The starting design is a 91-residue minibinder modelled against an HTH gntR-type domain-containing protein from a Chloroflexota bacterium. It rests its first and fourth helices on two target helices and a loop.

Target sequence: MKMNKVDTEKAYHLLWERITSLELEPGEILDIAALADELGFSQTSIREALRLLIHDHLVEAPPRGLYVAGLKFSDLEKISTVRLNLETLAAQQAARHATKDDLVILQMLCEEIAQDTRELFTLDQRFHQAIAQAAHNNYLADTLQQLYGLSKRLWFLALPYLDFLPSAVKSHVNLVEAIRHQDETLSMEIMQKHIEEFYLKIKDVIQEKELVEKK

Starting design: GDDDDDDNEEIRAAAKLVQKLIVRLLMIGDPKDPEYKKTAKEIIKILKKYAHKSPKLKEVVKKSEKLHDNGDYVDVDEFFEGLMLLLSLAR

Predicted starting complex, target first:
């Protein structure tokens, strides 16, 4: 069977965005024929895109069908622990390997504003992706991209309860300055604190939501 | 309608400039640096243009002007509050 790689890639990206933005909700059934018809791709291209999403842990294939992967708040700590270590490494490697062009991009991202919470999350995601790119290690960047997809869903669930956090802007600026000065240790410390602070805020929201849901 | 959209674009442009200036303050770091004081004055000037649209923004501007005029430095957190108020006006 000959696969159309362009169509598979387009279908993958489109489904990835819908899953990670919660447009396709956790536990939602994924009907290959319906998706192919709706999105204008062959069933083969949709099937292969979904196979890639299974590899990404965004789709599950239990015996009864294909589903958007469930989202457990108990996984928040597990994801945050892996992300903390890899982002901290990315910050260290960025301090060592960032080019002038990398620094221009990072500076520009620090200066962008967001009109609402969704834009703020997208900007933060772009900033972390730019740090990973500035590390110049494709294996690290690819792994972090997968974690962003998982983290994005958790963040989107918490969005209605989060306010804009000026501390994120302060952390981003301080990190870019540490990277510009090639200070690996300071870059690691700033990134670690940034992620830990974010995790604590999400954890607090999750605890409050659970209290409201008690009988 | 259309008038609200034009005002929102102007206020969003002002917010972009305020954000850029706040980033500059953070990069300077030392509030006693003459460049910090110059940058703080620029932020106050921009926020003041829109103070009439929000009593809370007017309070931020008045507090910031008083500190600046007394030779005291304005904390970056005050300017973040001003920025957040600007963004809320642009929504």
């Amino acid at each position: 069977m000959k696969m159309n790689k362009v169509d598979t890639e387009k279908a993958y990206h489109l489904l990835w965005e819908r899953i990670t933005s919660l447009e396709l909700e956790p536990g939602e059934i994924l009907d290959i024929a319906a998706l192919a018809d709706e999105l204008g791709f062959s069933q083969t291209s949709i099937r292969e895109a979904l196979r890639l999403l299974i590899h990404d842990h965004l789709v599950e294939a239990p015996p009864r069908g294909l589903y958007v992967a469930g989202l457990k708040f108990s996984d928040l700590e597990k994801i945050s622990t892996v992300r903390l270590n890899l982002e901290t490494l990315a910050a260290q490697q960025a301090a060592r390997h960032a080019t002038k062009d990398d620094l221009v991009i990072l500076q520009m991202l620090c200066e962008e504003i967001a009109q609402d919470t969704r834009e703020l999350f997208t900007l933060d995601q772009r900033f972390h992706q730019a740090i990973a790119q500035a590390a110049h290690n494709n294996y690290l960047a690819d792994t972090l991209q997968q974690l962003y997809g998982l983290s994005k869903r958790l963040w989107f669930l918490a969005l209605p309860y989060l306010d804009f956090l000026p501390s994120a802007v302060k952390s981003h600026v301080n990190l870019v300055e540490a990277i510009r000065h090639q200070d690996e240790t300071l870059s690691m410390e700033i990134m670690q604190k940034h992620i830990e602070e974010f995790y604590l805020k999400i954890k607090d929201v999750i605890q409050e939501k659970e209290l409201v849901e008690k009988k | 309608g259309d008038d609200d959209d034009d005002d929102n674009e102007e206020i969003r442009a002002a917010a972009k400039l305020v954000q850029k200036l706040i980033v500059r303050l953070l990069m300077i770091g030392d509030p006693k640096d003459p460049e910090y004081k110059k940058t703080a004055k620029e932020i106050i000037k921009i926020l003041k243009k829109y103070a009439h649209k929000s009593p809370k923004l007017k309070e931020v501007v008045k507090k910031s002007e008083k500190l600046h005029d007394n030779g005291d430095y304005v904390d970056v957190d005050e300017f973040f509050e001003g920025l957040m108020l600007l963004l809320s006006l642009a929504r």

On binder helix 1, Arg12, Lys16, Gln19 and Lys20 meet the target's Cys110 to Gln115 stretch, while Val23, Leu26 and Met27 gather around target Val173. On helix 4, Asp77 pairs with target Lys170, and Phe80 and Met84 lie along target Phe164 to Lys170.

All structures and effects on binding here are computed from structure predictions, not measured. Each round mutates the parent, the best design so far. Mutated positions always belong to the binder.

## Round 1: positions 26 and 84

What does L26R+M84K do to the starting design?

Result: Predicted affinity falls sharply, and no reliable pose emerges. In the parent, Leu26 lies against target Lys170 and Val173, and Met84 against target Phe164. Both mutations put positive charge into largely nonpolar contacts, and Arg26 may also repel Lys170. Either could be responsible.

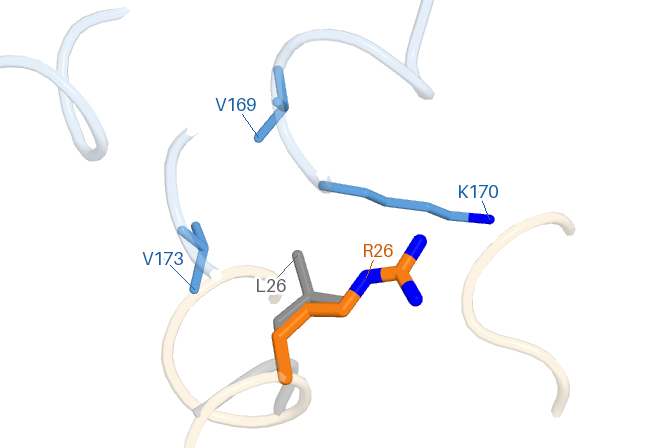
L26R laid onto the parent's pose near Val169, Lys170 and Val173, with the old side chain gray, the new one orange and target residues blue. Each close-up shows one of several predicted models, with close polar atoms joined by dashes; only those that persist from model to model count as bonds in the text.

## Round 2: positions 26 and 84 again

How does L26I+M84Q fare?

Result: The modelled interaction gets much stronger, and this becomes the parent. Ile26 keeps leucine's contacts with target Lys170 and Val173, while Gln84 rests on target Leu165 where methionine met Phe164. Binder Met27 loses touch with target Gln107, and binder Phe80 with Lys170. Staying nonpolar at 26 and uncharged at 84 may suit this surface, but the contacts do not explain so large a gain.

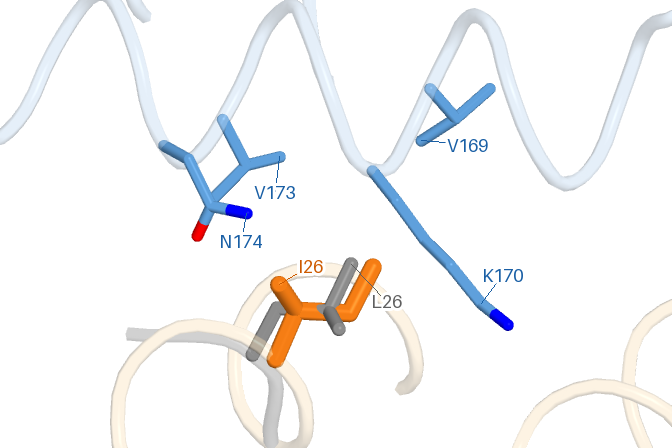
L26I beside target Val169, Lys170, Val173 and Asn174.

## Round 3: positions 12 and 87

What follows from R12L+L87I?

Result: Predicted binding is improved, and both mutations are carried forward. The parent's Arg12 hydrogen-bonds to target Gln115, and Leu12 packs against that residue instead. Ile87 touches Gln115 just as Leu87 does. Nonpolar contact seems sufficient at this loop, though neither mutation can be credited alone.

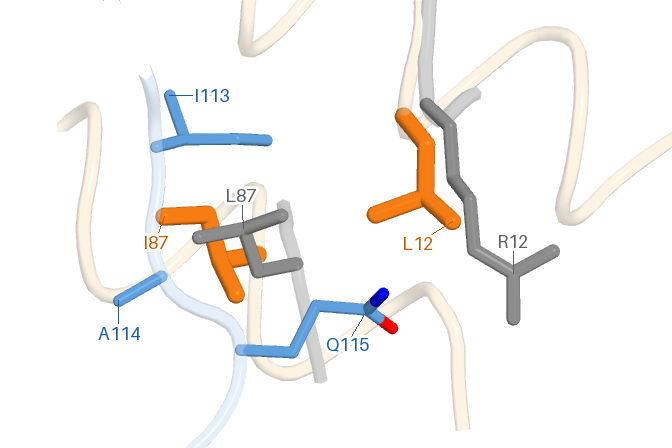
R12L and L87I with target Ile113, Ala114 and Gln115.

## Round 4: positions 23 and 80

What is the effect of V23L+F80L?

Result: The variant ranks far lower and has no dependable pose. Val23 nestles among target Cys110, Glu111 and Val173, while this parent's Phe80 covers target Pro166, Val169 and Lys170. Both sites stay hydrophobic, so shape is the likely issue: leucine may crowd the first or underfill the second.

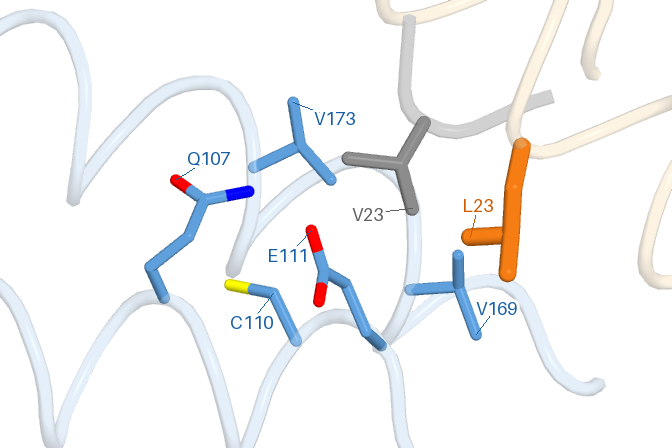
V23L among target Gln107, Cys110, Glu111, Val169 and Val173.

## Round 5: positions 19 and 80

How does Q19E+F80Y compare with the parent?

Result: The pair is predicted to diminish binding greatly, leaving the placement uncertain. Gln19 hydrogen-bonds to the backbone of target Cys110 and leans on Glu111 and Ile113. Glutamate lacks glutamine's hydrogen-bond donor and brings negative charge toward Glu111. Tyr80 adds a hydroxyl by target Pro166 and Val169, which could also be costly.

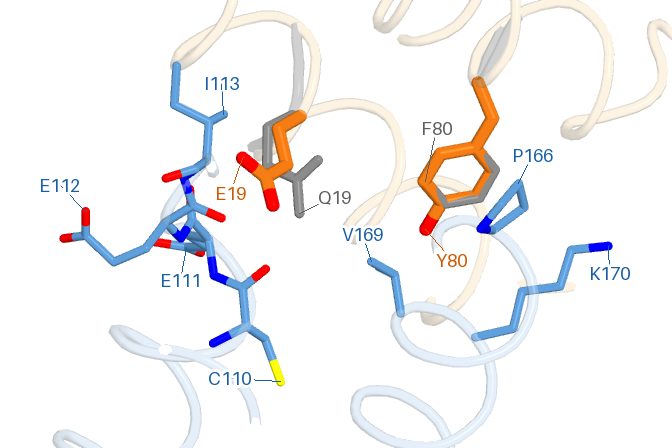
Q19E and F80Y laid onto the parent's pose, with target Cys110 to Ile113, Pro166, Val169 and Lys170.

## Round 6: positions 15 and 77

What happens with A15E+D77Q?

Result: Predicted binding is heavily reduced, with no trustworthy pose. Asp77 forms a salt bridge with target Lys170, which neutral glutamine cannot reproduce. Ala15 only grazes target Ile113, and glutamate adds bulk and charge near that nonpolar side chain. The lost charge pair is a plausible cause, but is not tested alone.

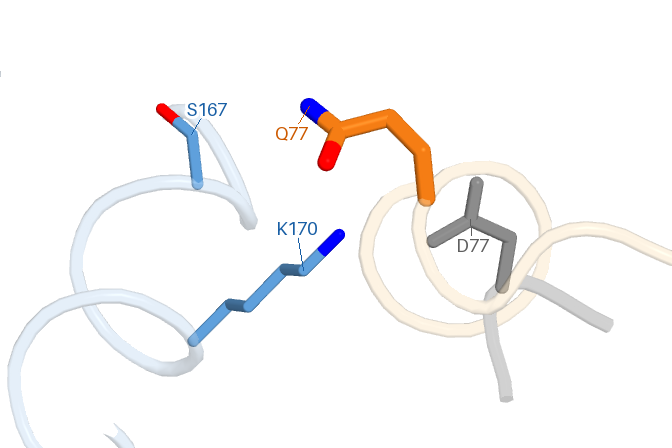
D77Q near target Ser167 and Lys170.

## Round 7: positions 19 and 20

Where does Q19S+K20Y rank?

Result: It ranks far below the parent, and the model cannot settle on a pose. Serine is probably too short to make Gln19's bond to the target Cys110 backbone. Lys20 lies against target Glu111, so tyrosine also removes a positive charge from beside an acid.

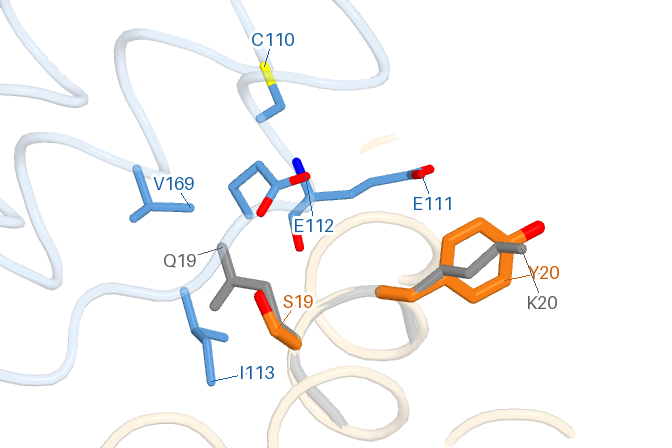
Q19S and K20Y laid onto the parent's pose by target Cys110 to Ile113.

## Round 8: positions 16 and 19

What does K16F+Q19R bring?

Result: The modelled interaction gets much weaker and loses a well-defined pose. The parent's Lys16 only brushes target Glu111 and Ile113, and phenylalanine puts a rigid ring by that acidic stretch. Arginine can donate hydrogen bonds, but may be too long to take Gln19's place at target Cys110.

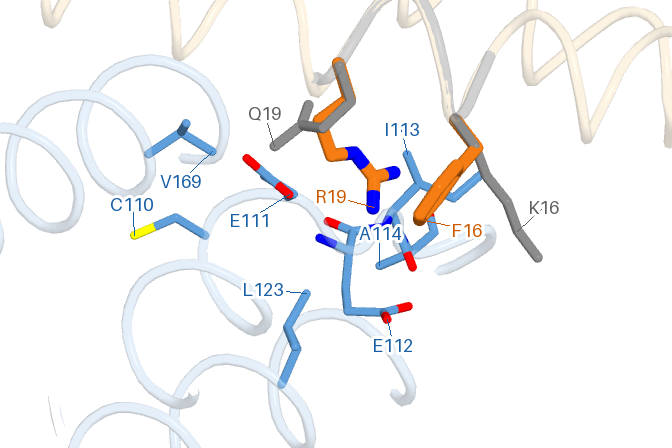
K16F and Q19R laid onto the parent's pose, with target residues including Cys110 to Ala114.

## Round 9: positions 12 and 80

How does the design respond to L12V+F80L?

Result: Predicted binding is essentially unchanged, and the parent stays. Val12 makes only glancing contact with target Ile113 and Gln115, where Leu12 packs against Gln115. Leu80 keeps target Val169 and Lys170 but gives up Pro166. Binder Gln19 gains a hydrogen bond to the target Glu112 backbone, perhaps offsetting the lighter packing. Since F80L is tolerated here, V23L becomes the likelier cause of the drop in round 4.

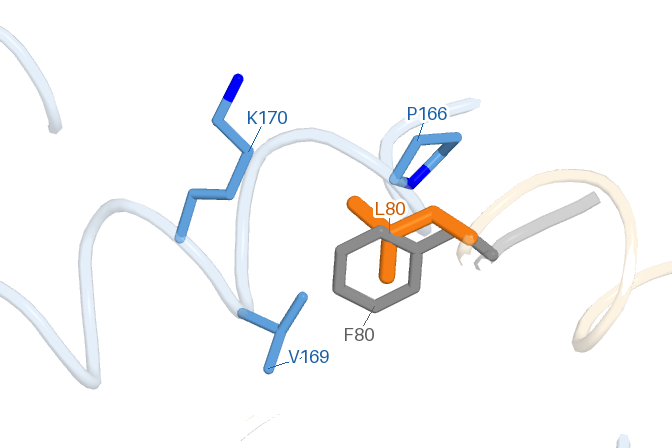
F80L against target Pro166, Val169 and Lys170.

## Round 10: positions 19 and 20

What comes of Q19I+K20A?

Result: Predicted affinity falls steeply, and no convincing pose is found. Isoleucine's side chain cannot hydrogen-bond to target Cys110, and alanine lacks the reach and charge that Lys20 offers target Glu111. As in round 7, two neighboring contacts change together, so their costs cannot be separated.

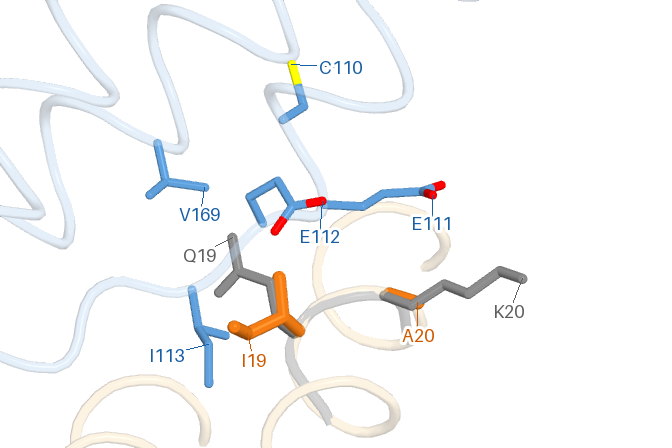
Q19I and K20A laid onto the parent's pose near target Cys110 to Ile113.

## Round 11: positions 19 and 84

How does Q19M+Q84R affect the design?

Result: It ranks far lower, and the binder adopts a different pose. Met19 lies on target Met108 and Leu109, having left Gln19's site at Cys110, Glu111 and Ile113. Arg84 finds no lasting partner, whereas Gln84 touches target Leu165. Methionine resembles glutamine in length but has no amide, which suggests that size alone may not hold the original arrangement.

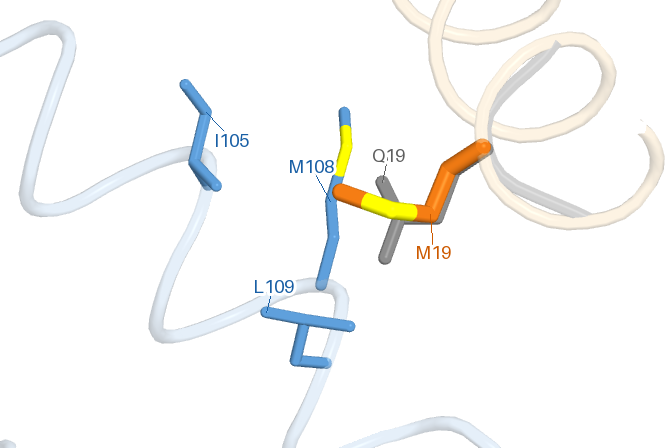
Q19M with the old binder laid onto the new pose, near target Ile105, Met108 and Leu109.

## Round 12: positions 12 and 19

What is predicted for L12F+Q19F?

Result: Predicted binding is greatly reduced, and the pose is unreliable. One ring replaces Leu12 against target Gln115, and the other replaces the amide that bonds to target Cys110. Both may be too bulky here, and Phe19 could leave a target backbone group without its partner.

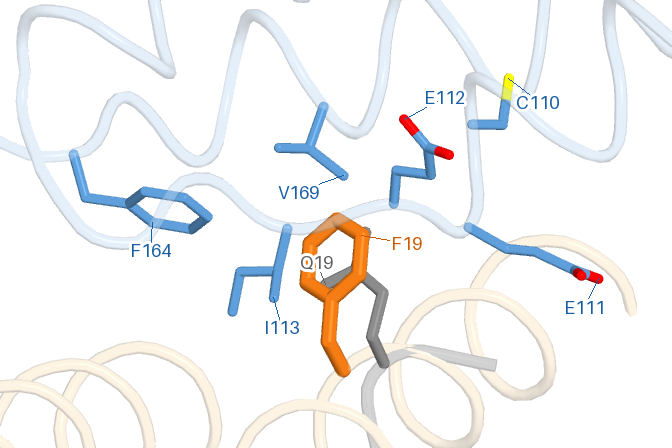
Q19F by target Cys110 to Ile113, Phe164 and Val169.

## Round 13: positions 12 and 26

What does L12R+I26V do?

Result: The modelled interaction gets far weaker, with no clear placement. Arginine replaces the leucine at target Gln115, and valine trims one carbon from the side chain meeting target Lys170 and Val173. Earlier parents hold a pose with Arg12, so suspicion falls on Val26 being too short, though the combination may matter.

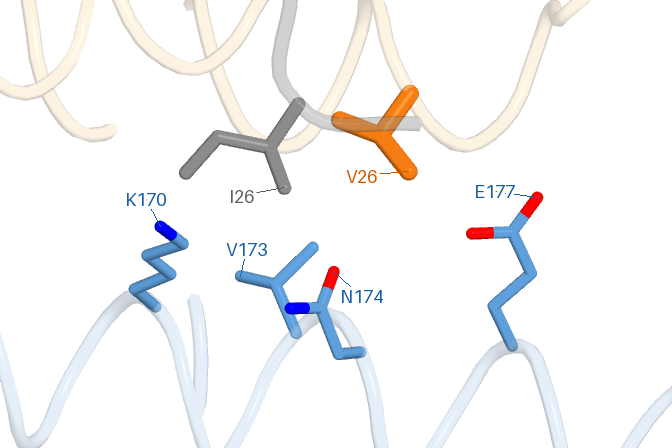
I26V beside target Lys170, Val173, Asn174 and Glu177.

## Round 14: positions 27 and 78

How does M27E+E78D turn out?

Result: The pair is predicted to diminish binding severely, and no firm pose remains. Met27 rests on target Glu177, so glutamate there would bring two negative charges together. Glu78 has no persistent target contact. Repulsion at 27 is the simpler reading, although aspartate at 78 could also destabilize the binder's helix.

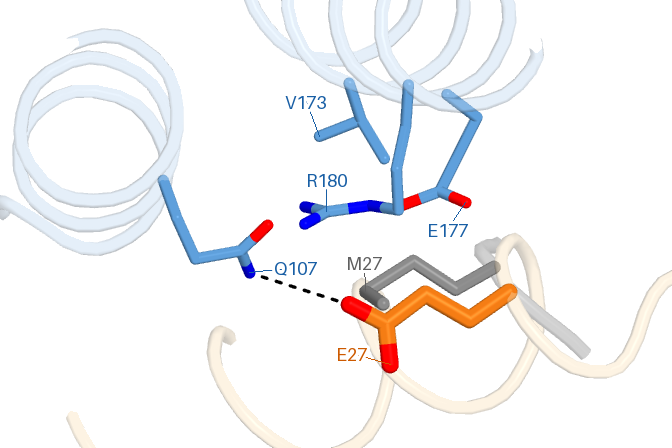
M27E among target Gln107, Val173, Glu177 and Arg180.

## Round 15: positions 19 and 76

What changes with Q19T+V76D?

Result: Predicted affinity falls a long way. Thr19 still packs against target Glu111 and Ile113, but the hydrogen bond to the Cys110 backbone is gone. Asp76, like Val76, only skims target Lys170 and forms no salt bridge. This points toward the backbone bond as important, although the new charge at 76 may contribute.

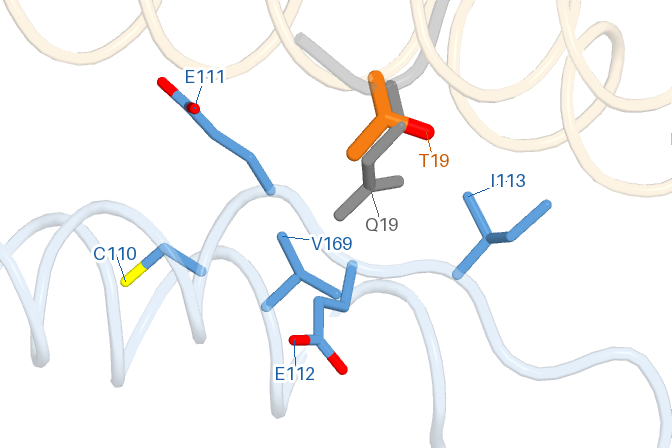
Q19T near target Cys110 to Ile113 and Val169.

## Round 16: positions 15 and 16

Where does A15D+K16W stand?

Result: The variant ranks much lower and lacks a credible pose. In the parent, Ala15 lightly touches target Ile113, and Lys16 lightly touches Glu111 and Ile113. Adding an acid and removing a base makes this face more negative near target Glu111 and Glu112, and tryptophan may not fit. Light contact need not mean spare room.

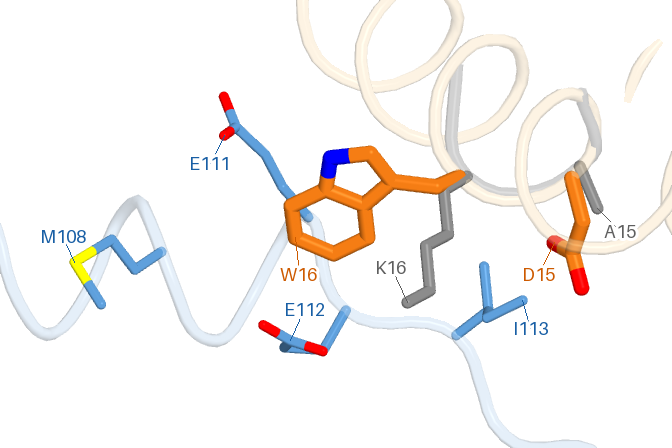
A15D and K16W laid onto the parent's pose, with target Met108, Glu111, Glu112 and Ile113.

## Round 17: positions 45 and 83

What results from K45D+L83Q?

Result: The pair is predicted to boost binding and becomes the parent. Position 45, on binder helix 2, has no steady target contact as lysine or aspartate. Gln83, on helix 4, just reaches target Ile113, while Leu83 has no regular partner on the target. So slight a contact does not explain the gain, which may be indirect.

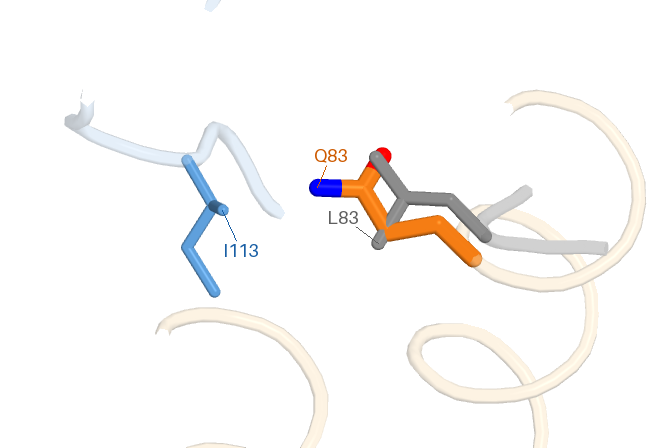
L83Q near target Ile113.

## What this target wants

The round 17 design is the best overall and ranks far above the start, with a confidently predicted interface. It carries R12L+L26I+K45D+L83Q+M84Q+L87I.

Final design: GDDDDDDNEEILAAAKLVQKLIVRLIMIGDPKDPEYKKTAKEIIDILKKYAHKSPKLKEVVKKSEKLHDNGDYVDVDEFFEGQQLLISLAR

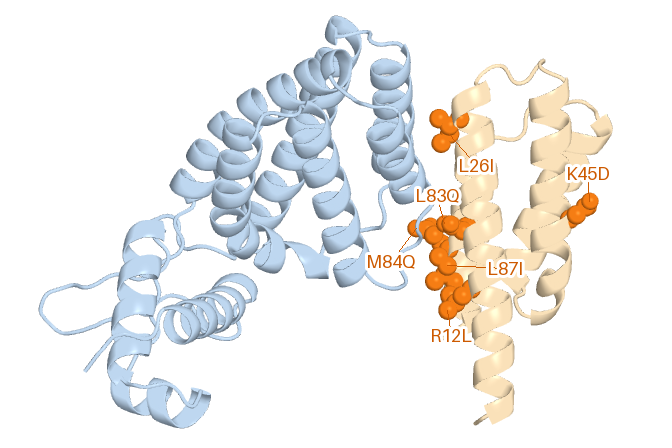
The final complex, with the target pale blue, the binder pale orange and side chains that differ from the start as orange spheres.

Because mutations come in pairs, preferences at single positions are inferences. On binder helix 1, the predictions favor glutamine at 19, bonded to the target Cys110 backbone; every variant replacing it ranks far lower. They also favor closely sized nonpolar side chains: Val23 and Ile26 around target Val173, and leucine or valine at 12 by target Gln115. Ala15 is best kept small, and Met27 uncharged beside target Glu177.

On helix 4, they favor a hydrophobic residue at 80, phenylalanine or leucine, over target Val169. The final model also has Val76 against target Lys170 and Ile87 against target Ile113 and Gln115. Glutamine at 83 and 84 accompanies predicted gains, without a clear explanation in the contacts.

The favored charges complement the target's. Binder Asp77 pairs with Lys170, binder Lys20 lies against Glu111, and binder Lys16 forms a salt bridge with Glu112 in the final model.

The predictions argue against acids at binder positions 15, 19 and 27, positive charge at 26 or 84, aromatic rings at 12, 16, 19 and 20, and enlarging Val23 or shortening Ile26.